The surface covered by this minibinder is an arginine- and histidine-lined pocket, together with a neighbouring patch rich in proline and alanine, on the phosphohistidine phosphatase SixA from Cecembia. Structures and outcomes alike are computed rather than measured, with binding changes reflecting how each modelled interface is rated.

Target sequence: MEINKVLFLLRHGEAALSSVSGRDFDRPLKESGEKQLHRLSKTLKNKGLYFDLVLCSNAVRTLETEKIIEKYLPVKEAYFLSDLYEANPSKMLDLINGTSDEVRNLLIIGHNPGISALAAYLSGDNFINLRPGMMTKLDLFQSNWNMVGNNTGHLTEVLY

Starting binder: SLKQLYRYLDDSGSLTPAQEKDFVALAKDALRNDPGEIEEYRGVIINTAREYAGPSDAPEIEEFAR

Predicted complex (target, then binder):
């Protein structure tokens, strides 16, 4: 069986509990969150990983997460989407299903509980719970992104 | 409320002990009273509650995990 597509799901790094503006959307990463992501990014670089497409929530904490990642490893294209801010699994799955089949390595950067629930839904593993700055790697046996759904991904790595 | 429950989940790993205790109470209430509403997040809620639960809460949380 040939694996043509890999999905990576990342929960943003640890964030401040508040923001200067008072808005949840504007909460930045904490220093500890930045350190989490620098550590993760070095691991990803050492593994020779790259991303053809990053779909990232446009909240400050997820934007900052993506900016650290792209300092360490190749990212061909990145989009910052309001649809991923506090998205449920169904919304994220819609974005996955609409992804061009020329994309091999897809990264989604999002928020709990949605990102963990999506990982569980795709892998069939009900015990997944991503911690801040934690990434899951799912190998997809389907050759098309529009065929991705329940129990269609094999969880092969947890990276942090 | 469910809104507060989801807010705590968004911040899990960064909660104070008081917030963790409050989370467990909200999680138990949601699991008892709103199972359909939280169905897609049930696993994340249970796993987080298991991490935070003290001895008095652990039996009920484990019952939901079955």
């Amino acid at each position: 069986m040939e694996i043509n597509k890999v999905l990576f799901l990342l929960r943003h790094g640890e964030a401040a509990l508040s923001s200067v503006s008072g808005r949840d959307f504007d909460r930045p990463l904490k220093e500890s969150g930045e350190k989490q992501l620098h550590r993760l990014s070095k691991t990803l670089k050492n593994k020779g990983l790259y991303f053809d497409l990053v779909l990232c929530s446009n909240a400050v904490r997820t934007l900052e997460t993506e900016k650290i990642i792209e300092k360490y490893l190749p990212v061909k294209e990145a989009y910052f989407l309001s649809d991923l801010y506090e998205a449920n699994p169904s919304k994220m799955l819609d974005l996955i299903n609409g992804t061009s089949d020329e994309v091999r390595n897809l990264l989604i950067i999002g928020h709990n509980p949605g990102i963990s629930a999506l990982a569980a839904y795709l892998s069939g593993d009900n015990f997944i719970n991503l911690r801040p700055g934690m990434m899951t790697k799912l190998d997809l046996f389907q050759s098309n992104w529009n065929m991705v759904g329940n129990n269609t991904g094999h969880l092969t790595e947890v990276l942090y | 409320s469910l809104k507060q429950l989801y807010r705590y989940l968004d911040d899990s790993g960064s909660l104070t002990p008081a917030q963790e205790k409050d989370f467990v109470a909200l999680a138990k209430d949601a699991l008892r009273n709103d199972p359909g509403e939280i169905e897609e997040y049930r696993g994340v809620i249970i796993n987080t509650a298991r991490e935070y639960a003290g001895p008095s809460d652990a039996p009920e949380i484990e019952e939901f995990a079955r």

The binder's first helix presents Asp10 and Asp11 to the target's arginines. Its loop residue Tyr41 and third-helix residue Val44 cover the patch around target Pro113.

Candidate 1, Tyr6Val + Asp11Ser, scores below the starting design, which remains the incumbent. Valine gains closer contact with target Pro113, but serine gives up the salt bridge to target Arg27 and most of the contact with Leu17. The lost charge pair probably outweighs the added packing.

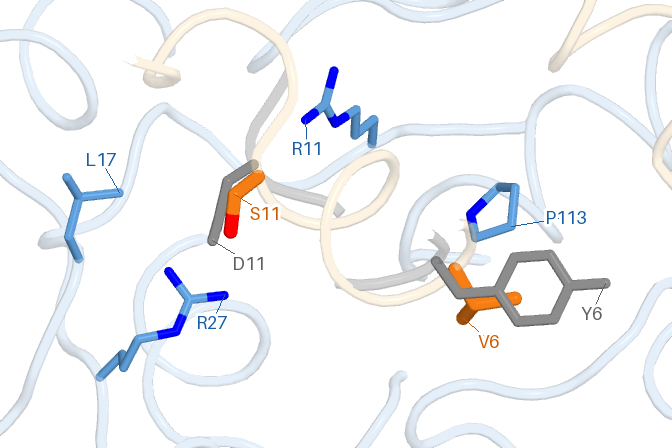
Asp11Ser and Tyr6Val, with old side chains gray, new ones orange, and target Arg11, Leu17, Arg27 and Pro113 blue. Throughout, dashed lines are the polar contacts of just the one model drawn; only those that persist from model to model count as bonds in the text.

Candidate 2, Leu9Ala + Ser14Asp, underperforms in silico. Alanine still meets target Pro113, while binder loop position 14 exchanges a hydrogen bond to target Glu14 for a salt bridge to Lys30. An acid near Glu14, or less buried surface at position 9, could be responsible.

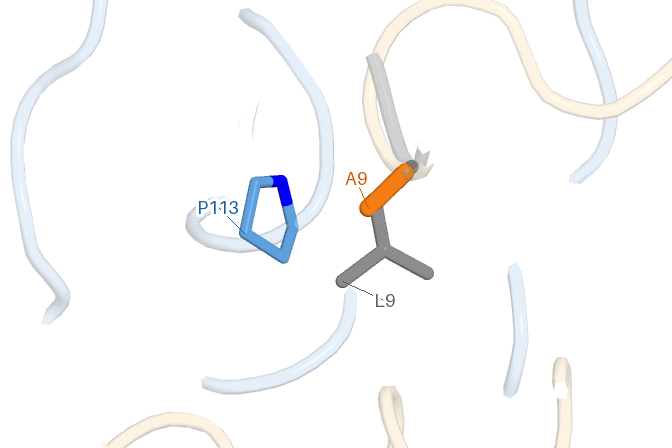
Leu9Ala beside target Pro113.

Candidate 3, Ser14His + Tyr41Asp, scores far below the incumbent. The variant cannot be placed reliably, so its contacts are unknown. The original tyrosine lies against target Asn88, Pro89, Pro113 and Ala117, a largely nonpolar surface likely to suit a carboxylate poorly.

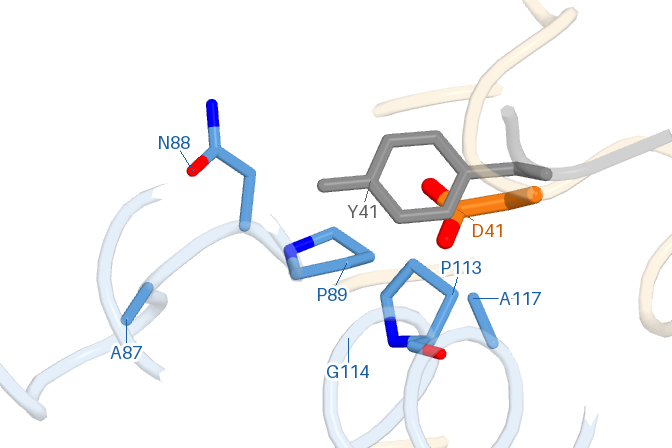
Tyr41Asp laid onto the incumbent's pose, near target Asn88, Pro89, Pro113 and Ala117.

Candidate 4, Arg7Ile + Tyr41Ala, is predicted to weaken binding greatly. Its binding geometry is uncertain, but isoleucine cannot reproduce the arginine's salt bridge to target Asp24, and alanine may be too small to cover the proline patch.

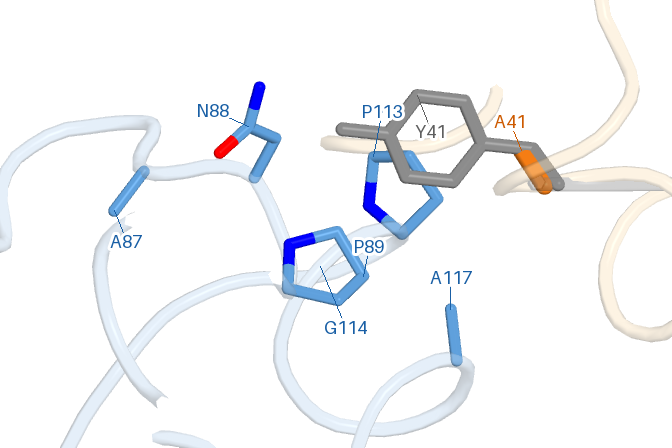
Tyr41Ala with target Asn88, Pro89, Pro113 and Ala117.

Candidate 5, Asp10Arg + Thr48Gln, falls far below the incumbent in silico and yields no dependable complex. Binder Asp10 normally pairs with target Arg27 and Arg61, so reversing its charge plausibly causes repulsion. The hydrogen bond from binder Thr48 to target Asn129 may also be lost.

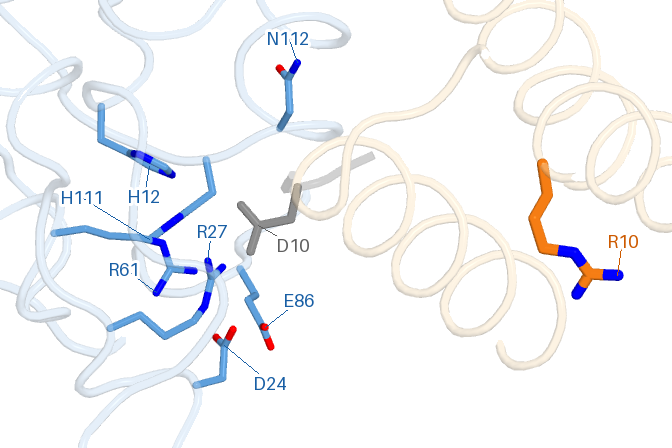
Asp10Arg laid onto the incumbent's pose, among target His12, Arg27, Arg61 and His111.

Candidate 6, Glu40Gln + Arg50Lys, scores level with the incumbent and is not carried forward. Glutamine rests against target Pro89 as glutamate does, and position 50 loses only a glancing contact with target Phe127. The charge at binder position 40 appears dispensable.

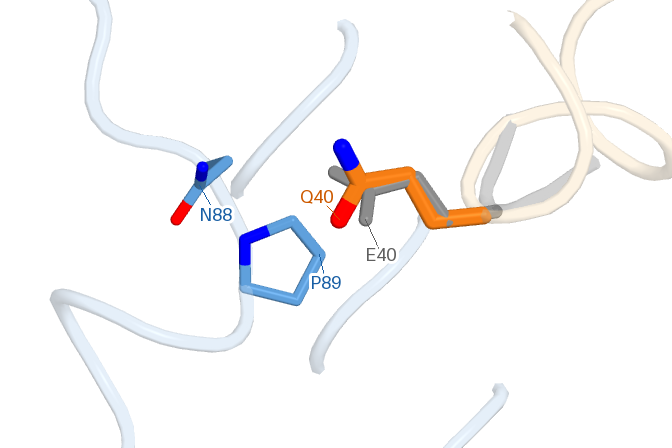
Glu40Gln next to target Asn88 and Pro89.

Candidate 7, Leu9Val + Glu51Gln, underperforms severely in silico, and its placement is unresolved. Glutamine cannot keep the third helix's salt bridge to target Arg131. Valine shortens the side chain facing target Pro113 and is less comfortable in a helix than leucine. Either change could contribute.

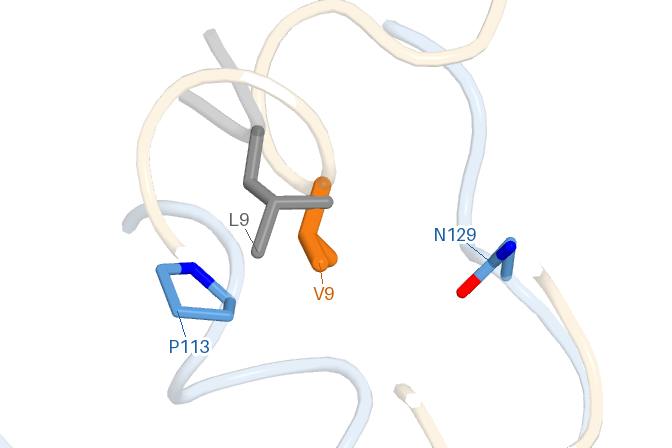
Leu9Val with target Pro113 and Asn129.

Candidate 8, Asp11Phe + Ser14Ala, brings a large predicted loss of binding. Phenylalanine lies against target Leu17 and Arg27 but offers the arginine no counter-charge, and alanine loses the hydrogen bond to target Glu14. Nonpolar contact seems a poor replacement for these polar partnerships.

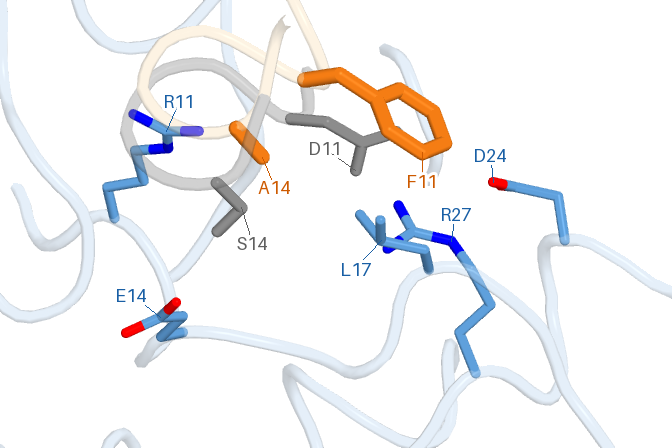
Asp11Phe and Ser14Ala near target Glu14, Leu17 and Arg27.

Candidate 9, Arg7Asn + Ser12Asn, scores far below the incumbent. No trustworthy structure is available to explain why. The substitutions remove the charge facing target Asp24 and enlarge a loop serine that hydrogen-bonds to target Arg11, possibly disturbing its fit.

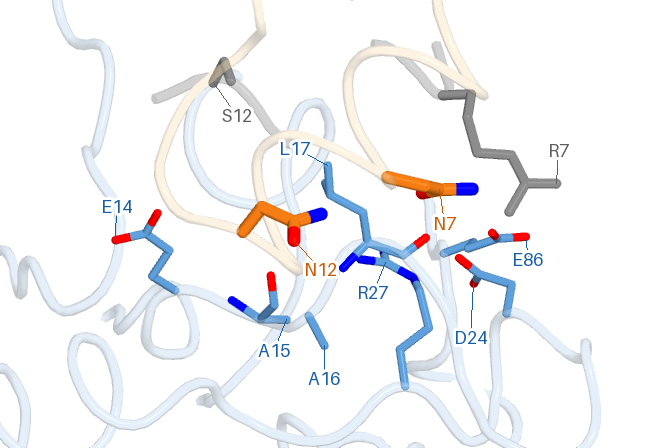
Ser12Asn and Arg7Asn laid onto the incumbent's pose, near target Glu14, Leu17, Asp24 and Glu86.

Candidate 10, Ser14Ile + Tyr41Arg, is expected to bind much more weakly, with its orientation left in doubt. Isoleucine has no hydroxyl for target Glu14, and arginine would bring charge to the proline patch. Neither charge has fared well at binder position 41, though each comes with a substitution at 14.

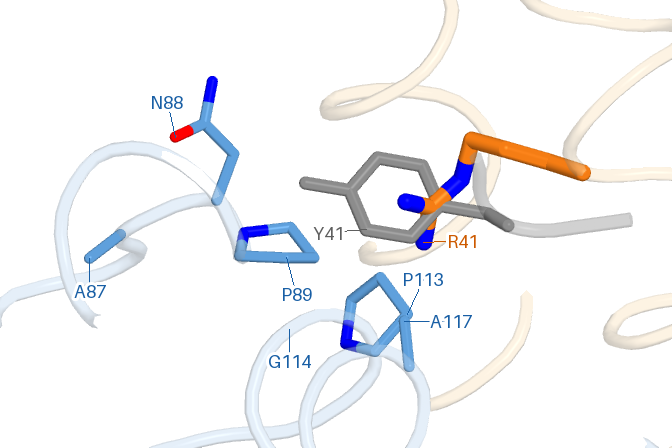
Tyr41Arg laid onto the incumbent's pose, facing target Asn88, Pro89, Pro113 and Ala117.

Candidate 11, Tyr6Phe + Asp10Asn, underperforms by a wide margin in silico. Phenylalanine settles against target Pro113, and asparagine keeps the backbone hydrogen bond to target Arg11, but the salt bridges to Arg27 and Arg61 disappear. Binder Ser12 and Ser14 also lose hydrogen bonds. Since asparagine is nearly the shape of aspartate, the missing charge is the likeliest cause.

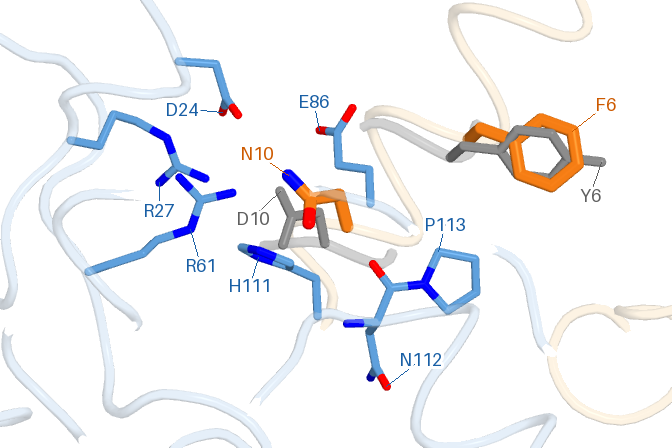
Asp10Asn and Tyr6Phe with target Arg27, Arg61, His111 and Pro113.

Candidate 12, Leu9Val + Ser14His, scores far below the incumbent. Valine still contacts target Pro113 and histidine still hydrogen-bonds to target Glu14, so the direct contacts do not explain the drop. Nearby, target Arg11 loses its hydrogen bonds with binder Ser12 and pairs with binder Asp10, suggesting a shift at the end of the first helix.

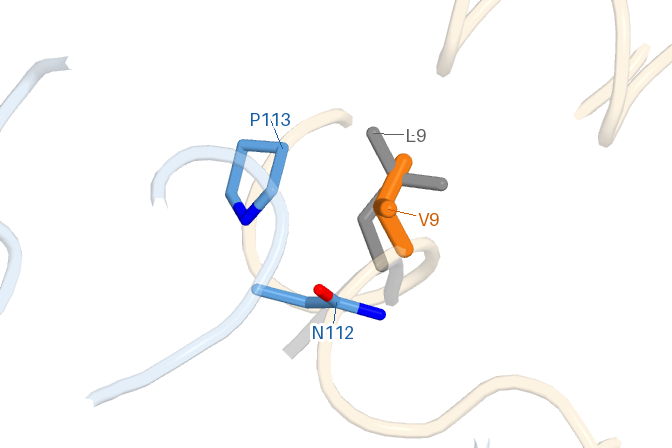
Leu9Val beside target Asn112 and Pro113.

Candidate 13, Arg7Gln + Leu9His, outperforms the starting design in silico and becomes the incumbent. Glutamine gives up the salt bridge to target Asp24, while histidine reaches target Asn112 as well as Pro113. Binder Asp10 loses its pairing with target Arg27 but gains a hydrogen bond to His111 and sits clear of the acidic Asp24 and Glu86. A polar ring at position 9 may help seat this aspartate, although neither substitution is tested alone.

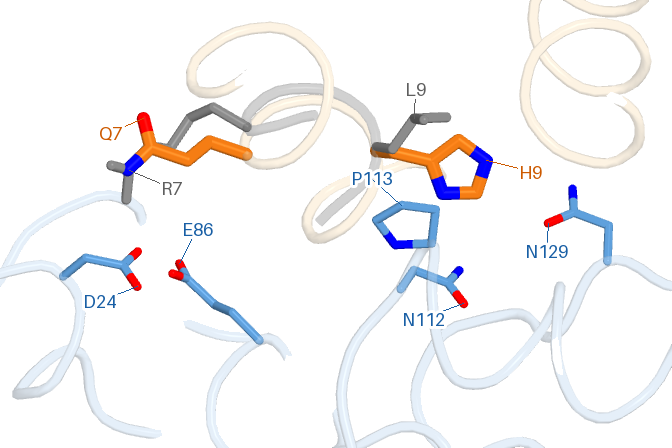
Leu9His and Arg7Gln with target Asp24, Glu86, Asn112 and Pro113.

Candidate 14, Asp11Tyr + Glu51Lys, is predicted to weaken binding sharply, and the complex cannot be modelled with confidence. The replaced acids pair with target Arg27 and Arg131, respectively. Tyrosine cannot form such a bridge, and lysine may repel Arg131.

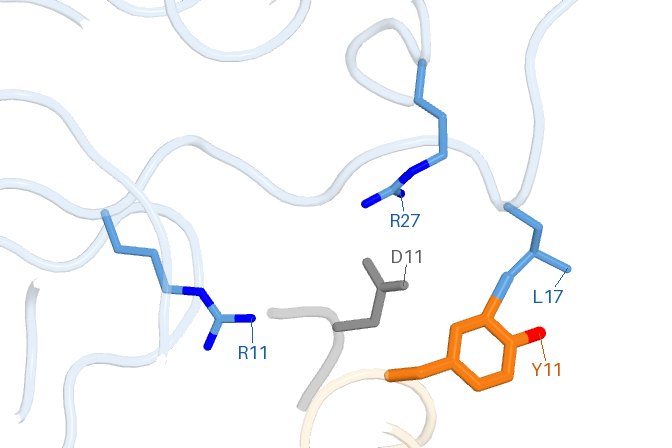
Asp11Tyr near target Arg11, Leu17 and Arg27.

Candidate 15, Asp10Asn + Asp11Leu, scores far below the incumbent and has no reliable placement. In the incumbent, these aspartates pair with target Arg61 and Arg27, and Asp10 also hydrogen-bonds to target His12, His111 and the Asn112 backbone. Neutralising both probably removes the main attraction to the basic pocket.

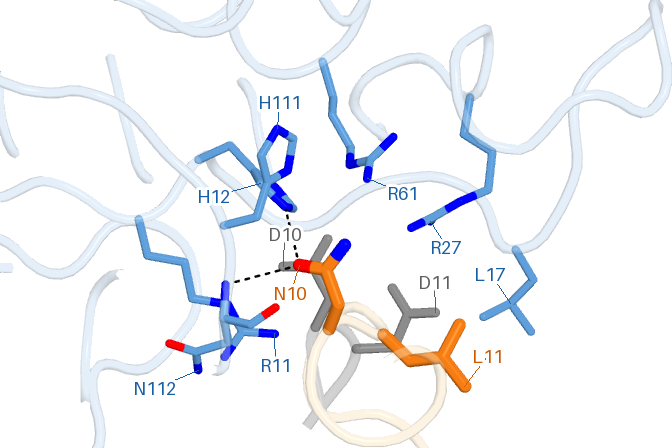
Asp10Asn and Asp11Leu among target His12, Arg27, Arg61 and His111.

Candidate 16, Tyr41Leu + Gly43His, is predicted to strengthen binding, and both substitutions are kept. Leucine retains target Pro89 and Pro113 while releasing Asn88 and Gly114. On the third helix, where glycine only grazes target Asn126, histidine covers Ala117, Ala120 and Asn126. Binder Lys3 gains a salt bridge to target Glu86, while binder Glu51 loses its bridge to Arg131. Wider coverage of the patch plausibly outweighs the losses.

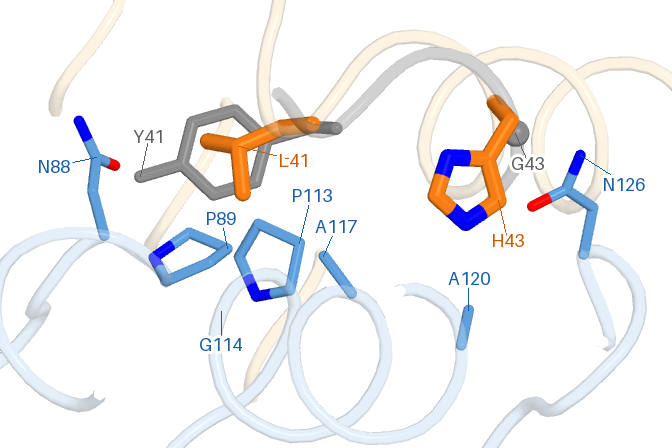
Tyr41Leu and Gly43His with target Pro89, Pro113, Ala117, Ala120 and Asn126.

Candidate 17, Gln7Arg + Leu41Val, scores above the incumbent and replaces it. Whereas glutamine simply touches target Asp24, the restored arginine forms salt bridges with Asp24 and Glu86. Valine keeps target Pro113 and trades Pro89 for Ala117, and binder Tyr6 and Glu40 now engage target Asn88. The gain may come from charge pairing, from a smaller residue letting its neighbours approach, or from both.

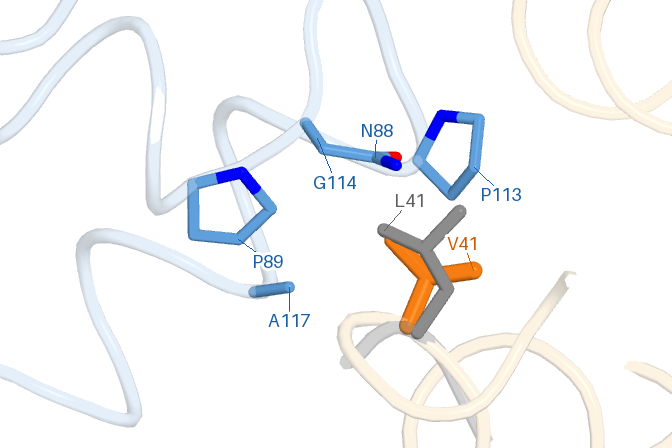
Leu41Val beside target Asn88, Pro89, Pro113 and Ala117.

Candidate 18, Glu40Gln + Ile45Leu, leaves predicted binding essentially unchanged, and the incumbent stays. Glutamine preserves the hydrogen bonds to target Ser90, and leucine meets target Pro113 as isoleucine does. Position 40 again appears not to need its charge.

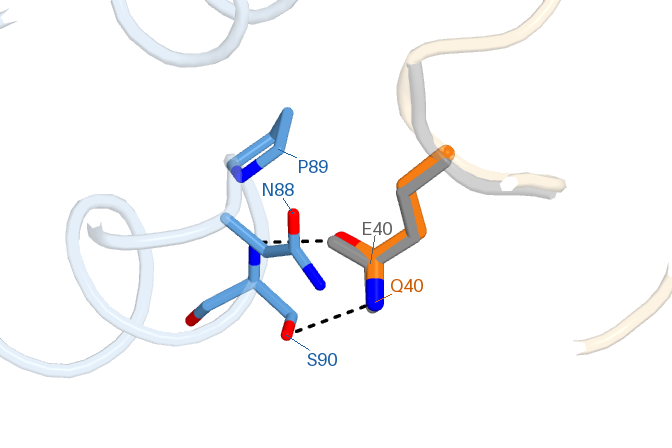
Glu40Gln with target Asn88, Pro89 and Ser90.

The best design overall is candidate 17, which scores far above the start and has a confidently predicted interface. With binder Arg7 restored, its net substitutions are Leu9His + Tyr41Val + Gly43His.

Final binder: SLKQLYRYHDDSGSLTPAQEKDFVALAKDALRNDPGEIEEVRHVIINTAREYAGPSDAPEIEEFAR

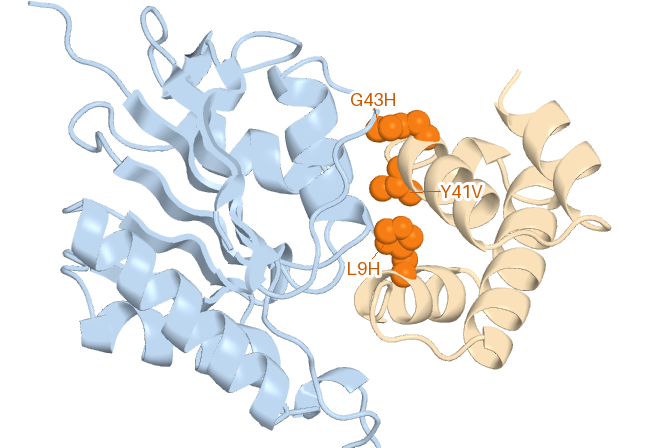
The final complex, with the target pale blue, the binder pale orange and side chains that differ from the start as orange spheres.

The predictions favor an acidic anchor at the end of the binder's first helix: Asp10 facing target Arg61, His12 and His111, and Asp11 facing target Arg27. Around it they favor Arg7 against target Asp24 and Glu86, His9 against target Asn112 and Pro113, and small hydrogen-bonding serines at 12 and 14 for target Arg11 and Glu14.

Over the proline and alanine patch, they favor a compact hydrophobic residue at binder position 41, supported by Val44 and Ile45, with histidine at 43 extending toward target Ala120 and Asn126. Binder positions 40, 45 and 50 tolerate conservative changes. The predictions disfavor neutralising or reversing the anchor's charge, valine at position 9, and alanine or a charged residue at 41. Because every substitution is tested in a pair, these single-position preferences remain inferences.